Mutating a minibinder against an MPN domain

The target was an MPN domain-containing protein from the Terrabacteria group: MIILPSDVLADMVDHARQAAPIEACGLLAGTGSTVERIYRLTNVERSPEHFSLDPREQFAAVKDARGRRLEILALYHSHPATPARMSAEDLRLAFTPGIRYVIVSLADPNRPVIKGFSVSNGQPVEEPVLIT

The starting design was a 90-residue helical minibinder: NEEIEELFEEIKEFLRELFPDLDDEEEELYEAILDILEKIREELEKSKNKKKRKKLERKLNMLIFALAIKFYNHPDPSLKDIIKLLKKLI

Folding the sequences together gives this model.
Amino acid sequence: MIILPSDVLADMVDHARQAAPIEACGLLAGTGSTVERIYRLTNVERSPEHFSLDPREQFAAVKDARGRRLEILALYHSHPATPARMSAEDLRLAFTPGIRYVIVSLADPNRPVIKGFSVSNGQPVEEPVLIT
Amino acid sequence: NEEIEELFEEIKEFLRELFPDLDDEEEELYEAILDILEKIREELEKSKNKKKRKKLERKLNMLIFALAIKFYNHPDPSLKDIIKLLKKLI
Repeated sequence: MIILPSDVLADMVDHARQAAPIEACGLLAGTGSTVERIYRLTNVERSPEHFSLDPREQFAAVKDARGRRLEILALYHSHPATPARMSAEDLRLAFTPGIRYVIVSLADPNRPVIKGFSVSNGQPVEEPVLIT
Repeated sequence: NEEIEELFEEIKEFLRELFPDLDDEEEELYEAILDILEKIREELEKSKNKKKRKKLERKLNMLIFALAIKFYNHPDPSLKDIIKLLKKLI
């Protein structure tokens, strides 16, 4: 389960819209299941179909979250043209223990779709995303 | 290339921050980590197939994220845990 404040949701969607047609990526930090902070990161591939986190930005974000007594709860990325589903590549790259994956789909730019996932035995498990 | 060199320097710097004081057993594990990283770098530099090279680069990029999470979400990471993560590339 991921508890996502509406202002964080809006920030994440705005990031995805501004980056389109390039995939946006970033981190969500908080306590327990409640997201409290978003870190927009640079997709160093600048690609509509792939993302890679800027190494310096991700270390800085994880260090900043730690200094605030927050944990990284999720890695998010956008699908500018495809549904909010984990691709085969997303699944192969989903080996970081203890986090969730959030996908923002702009397949319909006027109706963003947000889905959360965990990965169990190489398979995506949809997680509830509760907007607050 | 320059992106790969920067990535590996960031990994090494991150590992130095994690483990500033190593005992003798830890030094052996740390050297094993550096050997694995060097083999990965050699594979990336030797690869002429751009598609396979990019797949490996993305996997290494996510491995770096996994390392960051292991260290900062869980304050007592072990060198053996790092070796396990790196072996997923091999």

The binder's first helix lay against the target's Pro55, Arg56, Phe59 and Lys63. Its third helix crossed a greasy patch that included the target's Leu53, Leu75, Leu93 and Phe95, bordered by the charged Glu45, Glu89 and Arg92. Each new design added mutations to the incumbent, the best design so far. All structures and binding effects here were computed, not measured, and may be mistaken.

The first design made Phe14 to Trp, Leu63 to Met and Ile69 to Val, and in the model it bound no better or worse. Trp14 still met the target's Phe59, and Met63 its Phe95. The shorter Val69 kept the target's Ile72 and Thr96 but no longer reached Ile99. The incumbent stayed.

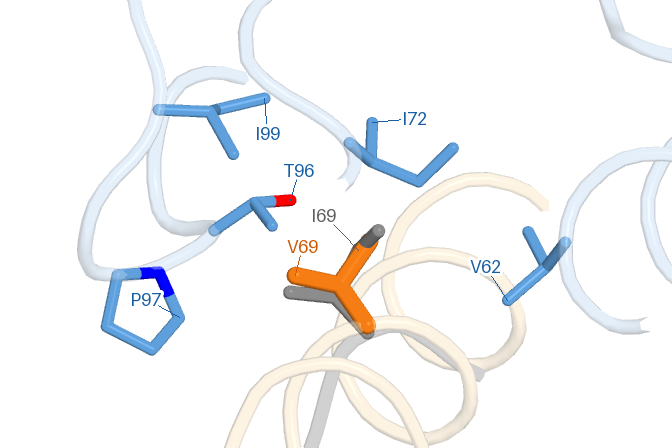
Ile69 to Val near the target's Ile72, Thr96 and Ile99, with the old side chain gray, the new one orange and target residues blue. Here and below, any dashes link polar atoms that lie close in one sampled model; the discussion ignores those that don't recur across predictions.

A design with Phe14 to Trp, Arg58 to Tyr and Ala68 to Pro was predicted to bind far less avidly. It could not be placed reliably on the target. Tyrosine cannot make Arg58's salt bridges to the target's Glu45 and Glu89, and proline may have distorted the third helix.

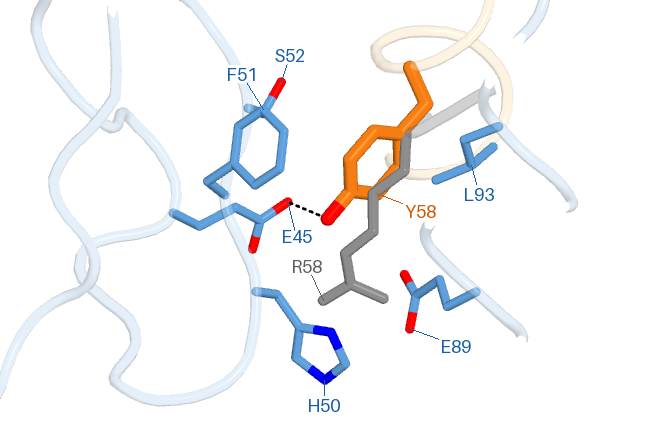
Arg58 to Tyr near the target's Glu45, His50 and Glu89.

Next came Glu3 to Phe, Glu6 to Tyr and Lys59 to Glu, and predicted binding improved. Phe3 found new contact with the target's Val44 and Pro55. Tyr6 traded a salt bridge with the target's Arg56 for packing along Asp54 to Arg56 and hydrogen bonds. Glu59, with its charge reversed, paired with the target's Arg92. Any of these could have helped, and the design became the incumbent.

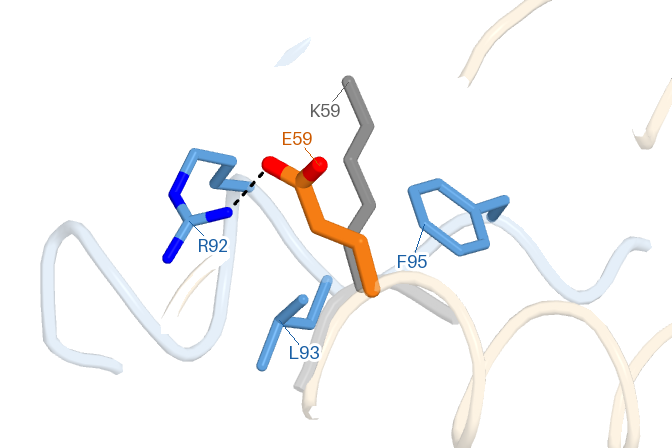
Lys59 to Glu near the target's Arg92, Leu93 and Phe95.

Arg58 to His, Phe65 to Gln and Ile69 to Arg gave a large loss in predicted affinity. No dependable complex emerged. The design gave up Arg58's salt bridges and put polar groups where hydrophobic side chains had covered the target's Leu53, Ile72 and Leu75, both plausible costs.

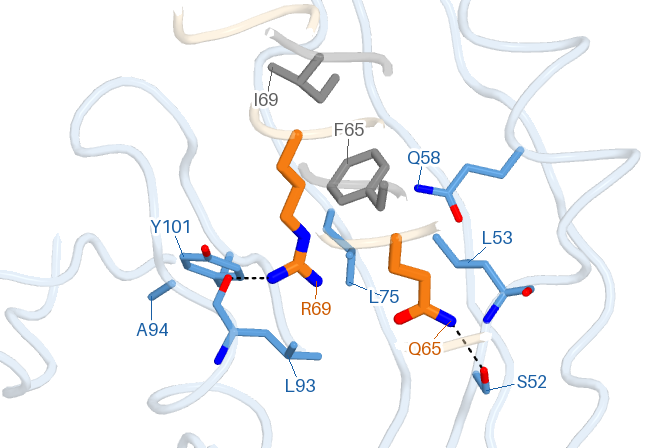
Phe65 to Gln and Ile69 to Arg, with the target's Leu53, Gln58 and Leu75.

The verdict on Ile11 to Leu, Ser47 to Ile and Phe65 to His was better predicted binding. Leu11 settled against the target's Phe59, while Ile47 sat away from the interface. His65 lost the target's Leu75, Thr96 and Ile99 but kept Leu27 and Leu53, and added a hydrogen bond to Gln58. A polar ring may suit this partly polar spot. This became the incumbent.

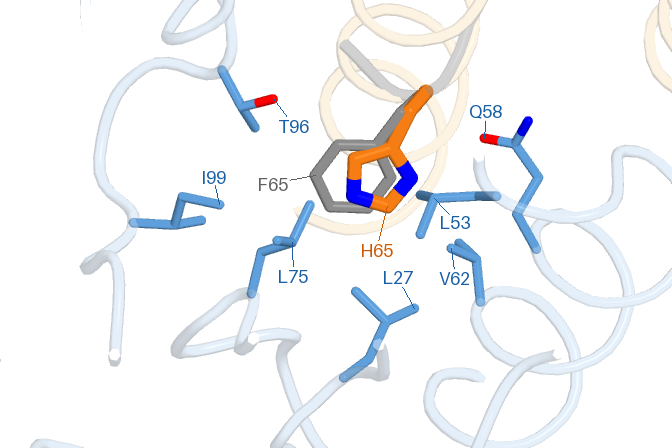
Phe65 to His near the target's Leu27, Leu53 and Gln58.

The computed effect of Phe14 to Tyr, Arg58 to Tyr and Ala66 to Ser was strongly detrimental. The binder's placement was too uncertain to read contacts from. Arg58's charge was gone again, and hydroxyl groups now occupied positions that had faced the target's Phe59 and Phe95.

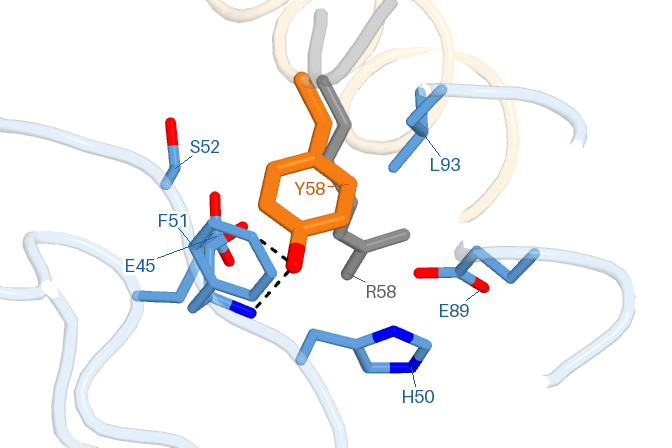
Arg58 to Tyr beside the target's Glu45, Glu89 and Leu93.

In the model, Phe3 to Val, Phe14 to Ala and Asn61 to Arg left the binder much worse at binding. Val3 lost the target's Val44 and Pro55. Ala14 still touched the target's Phe59, but with far less surface to offer. Arg61 kept the hydrogen bond to the target's Leu53 backbone, so the missing rings seemed the likelier cause.

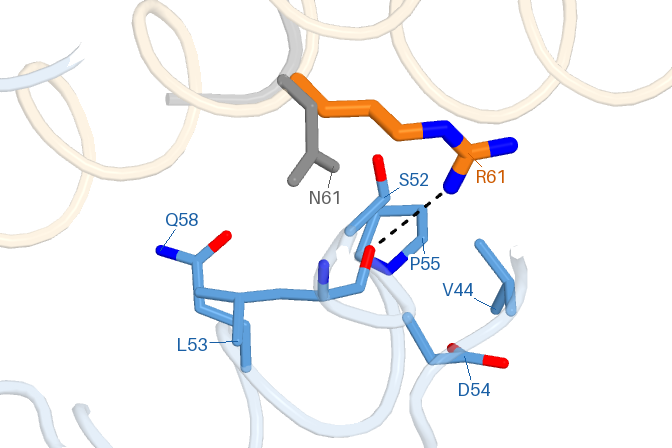
Asn61 to Arg near the target's Val44, Ser52 and Leu53.

The design carrying Phe14 to Leu, Glu17 to Lys and Arg58 to Glu was expected to bind far more weakly than the incumbent. Leu14 lost the target's Phe59, and Lys17 lost the salt bridge to its Lys63. Glu58 paired with the target's Arg92 but sat close to Glu45 and Glu89, where like charges would repel.

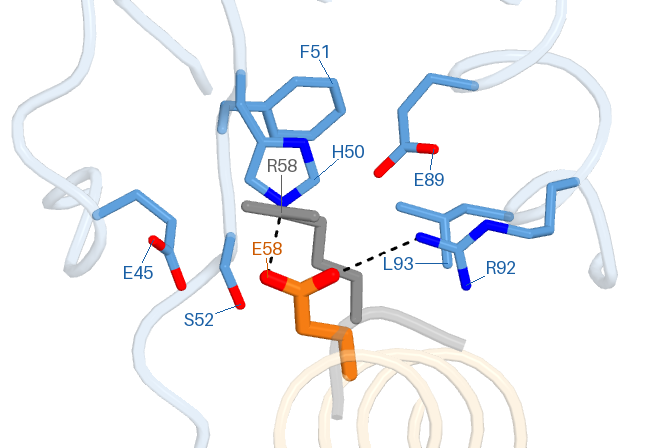
Arg58 to Glu among the target's Glu45, Glu89 and Arg92.

With Asn61 to Met, Leu63 to Met and Ala66 to Phe, predicted binding declined. Met61 gained packing but forfeited the hydrogen bond to the target's Leu53 backbone. Met63 stayed on the target's Phe95, whereas Phe66 lost that residue and kept Thr96, perhaps because the ring did not fit.

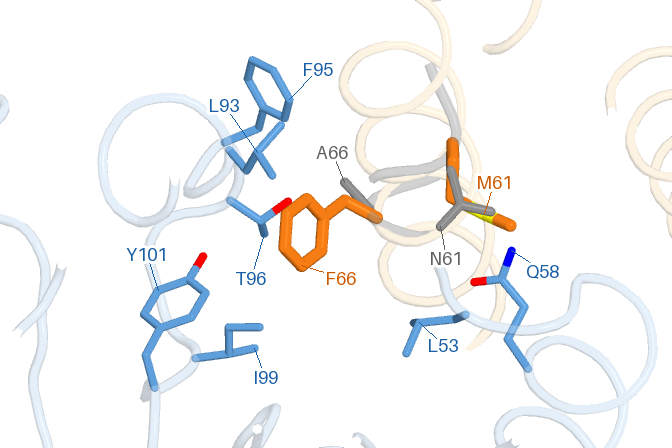
Ala66 to Phe and Asn61 to Met, with the target's Leu53, Phe95 and Thr96.

Phe3 to Asn, Met62 to Phe and Ala66 to Thr brought a loss in predicted affinity. Asn3 only grazed the target's Val44. Phe62 exchanged the target's Leu53 for Phe51, and Thr66 hydrogen bonded to its Thr96 but left Phe95. The new contacts apparently did not repay the lost packing.

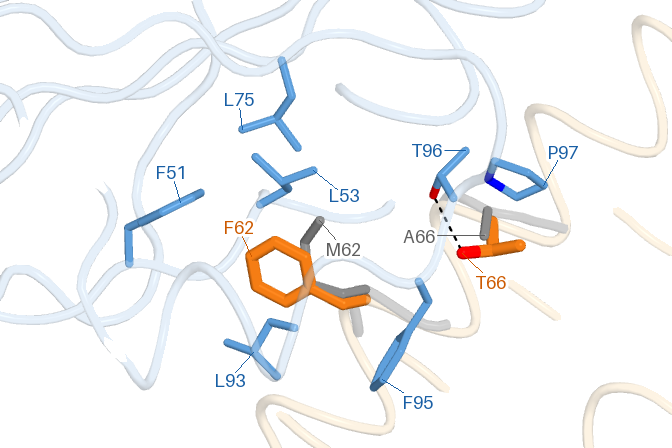
Met62 to Phe and Ala66 to Thr, with the target's Phe51, Leu53, Phe95 and Thr96.

For Glu10 to Val, Leu63 to Ala and Ala66 to Gly, predicted binding was essentially unaffected. Val10 kept its packing, and the binder's Glu13 took over the salt bridge to the target's Arg56. Ala63 and Gly66 merely brushed the target, so their former contacts seemed dispensable here. The incumbent remained.

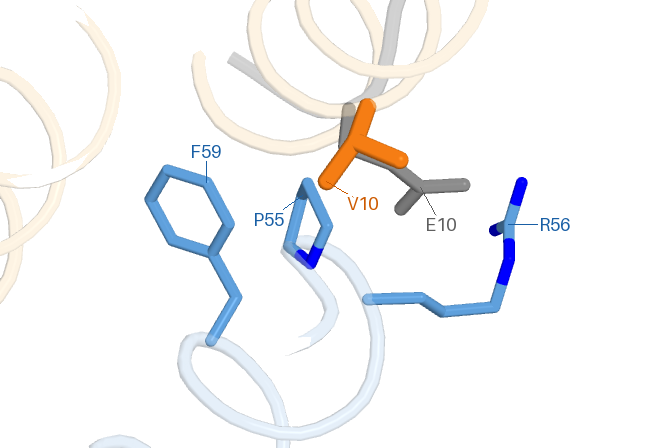
Glu10 to Val near the target's Pro55, Arg56 and Phe59.

The modelled effect of Glu59 to Lys, Asn61 to Asp and His65 to Thr was unfavorable. Lys59 gave up the salt bridge to the target's Arg92, and the smaller Thr65 lost its Leu27. Asp61 and Thr65 both hydrogen bonded to the target's Gln58, evidently without making up the difference.

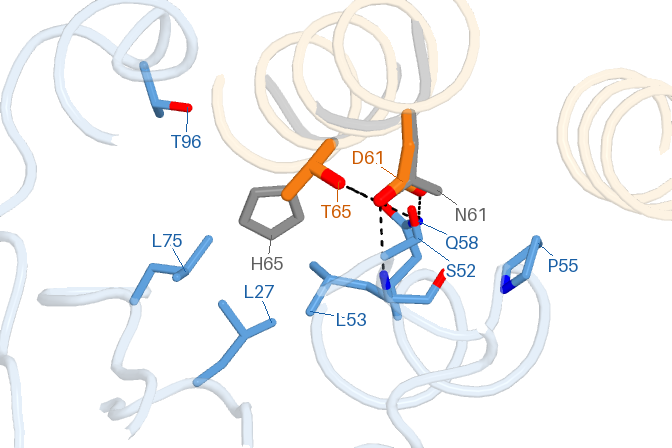
His65 to Thr and Asn61 to Asp, with the target's Leu27, Leu53 and Gln58.

In the model, Glu43 to Lys, Ile69 to Val and Pro75 to Gly made the binder better at binding. Lys43 was off the interface, Val69 kept the target's Ile72 and Thr96, and Gly75 skimmed its Arg66. The binder's Asn73 gained packing and a hydrogen bond with the target's Ile72. A looser loop might have allowed this, though the contacts did not settle the cause. The design became the incumbent.

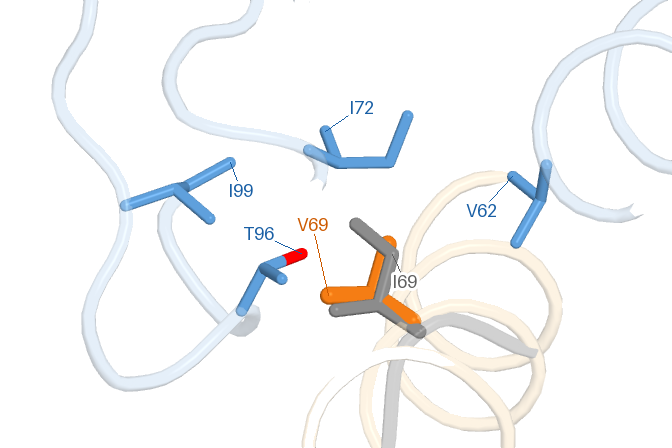
Ile69 to Val beside the target's Val62, Ile72 and Thr96.

The Leu11 to Met, Arg58 to Tyr and Glu59 to Lys design was predicted to bind much less tightly. Met11, like Leu11 in the incumbent, hardly reached the target. Tyr58 retained the packing and hydrogen bonded to the target's Glu45, but the salt bridges to its Glu45, Glu89 and Arg92 were gone from positions 58 and 59. Shape alone seemed insufficient there.

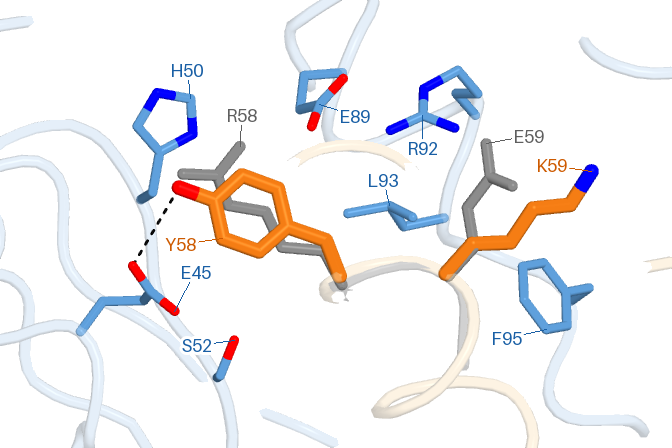
Arg58 to Tyr and Glu59 to Lys, with the target's Glu45, Glu89 and Arg92.

Then came Glu10 to Val, Asp24 to Lys and Leu60 to Met, with no real change in predicted binding. Lys24 and Met60 made no lasting contact with the target. Val10 held the target's Pro55, Arg56 and Phe59, and the binder's Glu13 again supplied the salt bridge. The incumbent stood.

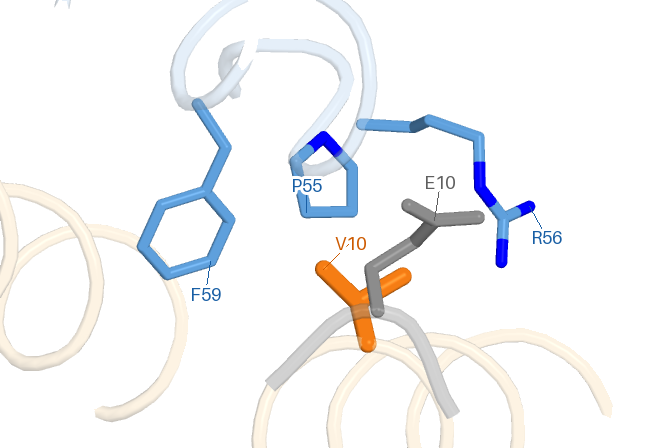
Glu10 to Val against the target's Pro55, Arg56 and Phe59.

Glu10 to Val, Ile33 to Ala and Lys54 to Met lowered predicted affinity. Val10 lost the target's Phe59 this time, while Met54 leaned on its Glu45. Since Val10 had been tolerated before, suspicion fell on its companions. Ala33, away from the target, may have weakened the binder's own packing.

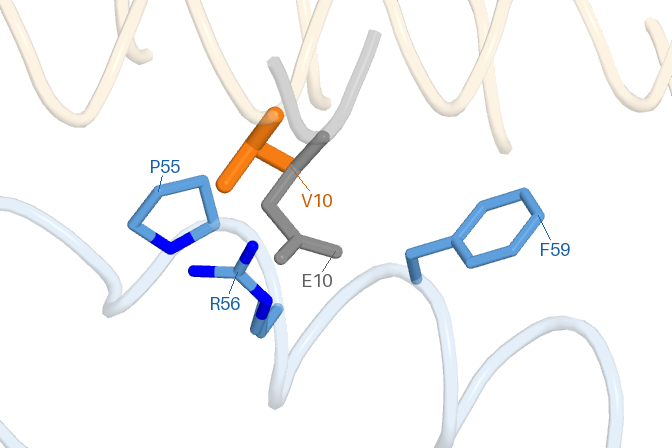
Glu10 to Val, shown with the target's Pro55, Arg56 and Phe59.

The upshot of Glu10 to Arg, Asn61 to Lys and Tyr72 to Met was far poorer predicted binding. Arg10 put positive charge beside the target's Arg56. Lys61 lost the hydrogen bond to the target's Leu53 and paired with its Glu45, apparently at the expense of the binder's Arg58, which lost that salt bridge. Met72 kept the tyrosine's neighbors.

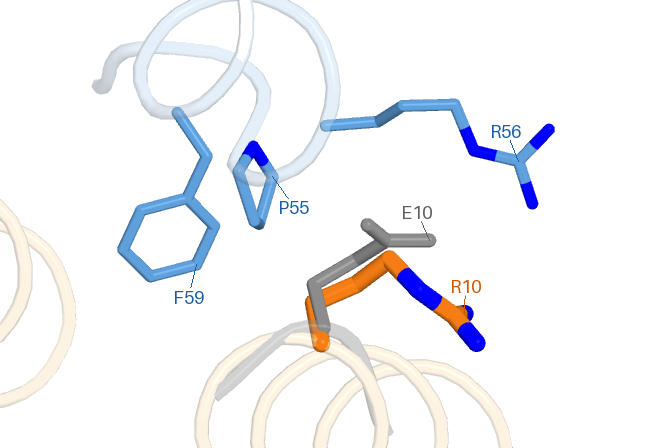
Glu10 to Arg near the target's Pro55, Arg56 and Phe59.

The computed effect of Glu10 to Val, Phe14 to Arg and Arg58 to Ala was severely detrimental. Val10 kept its packing, but Arg14 set a charged side chain against the target's Phe59. Ala58 touched only the target's Leu93, leaving Glu45 and Glu89 without the arginine that had bridged them.

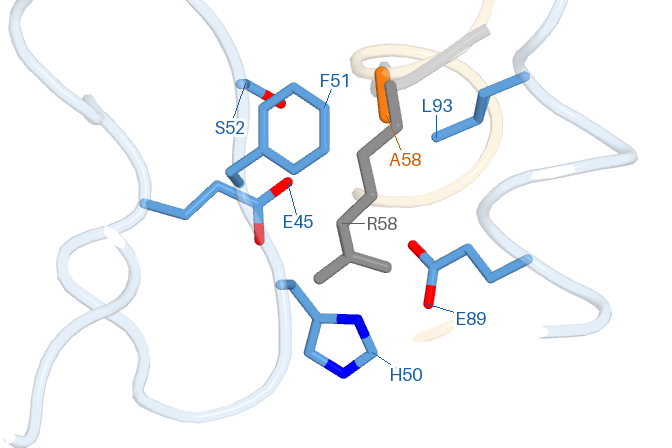
Arg58 to Ala near the target's Glu45, Glu89 and Leu93.

In the model, Glu10 to Trp, Glu17 to Ala and Ala66 to Ser left the binder far worse at binding. The salt bridges to the target's Arg56 and Lys63 vanished, and Ser66 lost its Phe95. The binder's Tyr6 also came away from the target's Asp54 and Arg56, possibly crowded by Trp10.

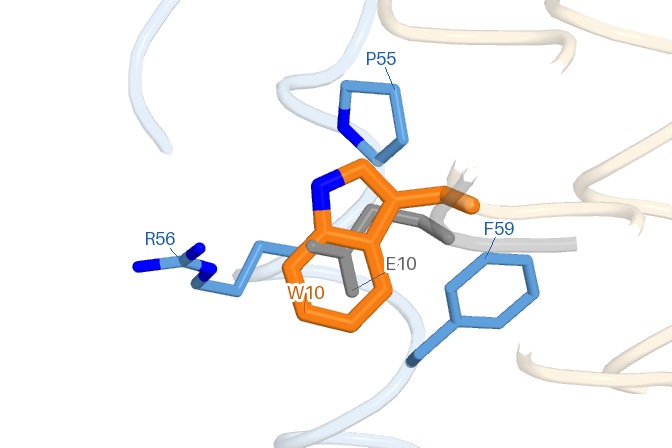
Glu10 to Trp near the target's Pro55, Arg56 and Phe59.

The best design overall was the incumbent established by Glu43 to Lys, Ile69 to Val and Pro75 to Gly. It also inherited Phe3, Tyr6, Leu11, Ile47, Glu59 and His65. It was predicted to bind far better than the start, with a confidently modelled interface.

Its sequence was: NEFIEYLFEELKEFLRELFPDLDDEEEELYEAILDILEKIREKLEKIKNKKKRKKLERELNMLIHALAVKFYNHGDPSLKDIIKLLKKLI

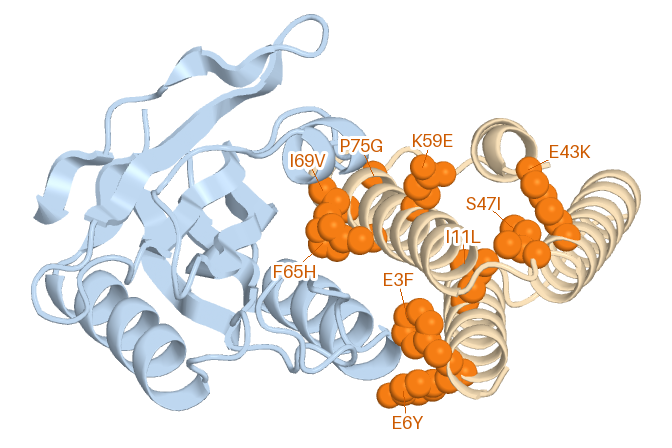
The final complex, with the target pale blue, the binder pale orange and side chains that differ from the start as orange spheres.

Because mutations always came in groups, the lessons for single positions are inferences. The predictions favored matched charges: binder Arg58 between the target's Glu45 and Glu89, Glu59 beside its Arg92, and Glu17 beside its Lys63. Every design that replaced Arg58 fared far worse. The target's Arg56 seemed to want an acidic partner, from binder position 10 or 13.

On the binder's first helix, the predictions favored aromatic rings at positions 3, 6 and 14, covering the target's Val44, Pro55 and Phe59. On the third, they favored Asn61 against the target's Leu53 backbone, Met62 in the greasy patch, His65 by the target's Gln58, alanine or glycine at 66, and a branched hydrophobe at 69. Binder Tyr72 and Asn73 completed the interface at the target's Arg66 and Ile72. They argued against like charges facing each other, shrinking Phe3 or Phe14, enlarging Ala66, and placing proline within the third helix.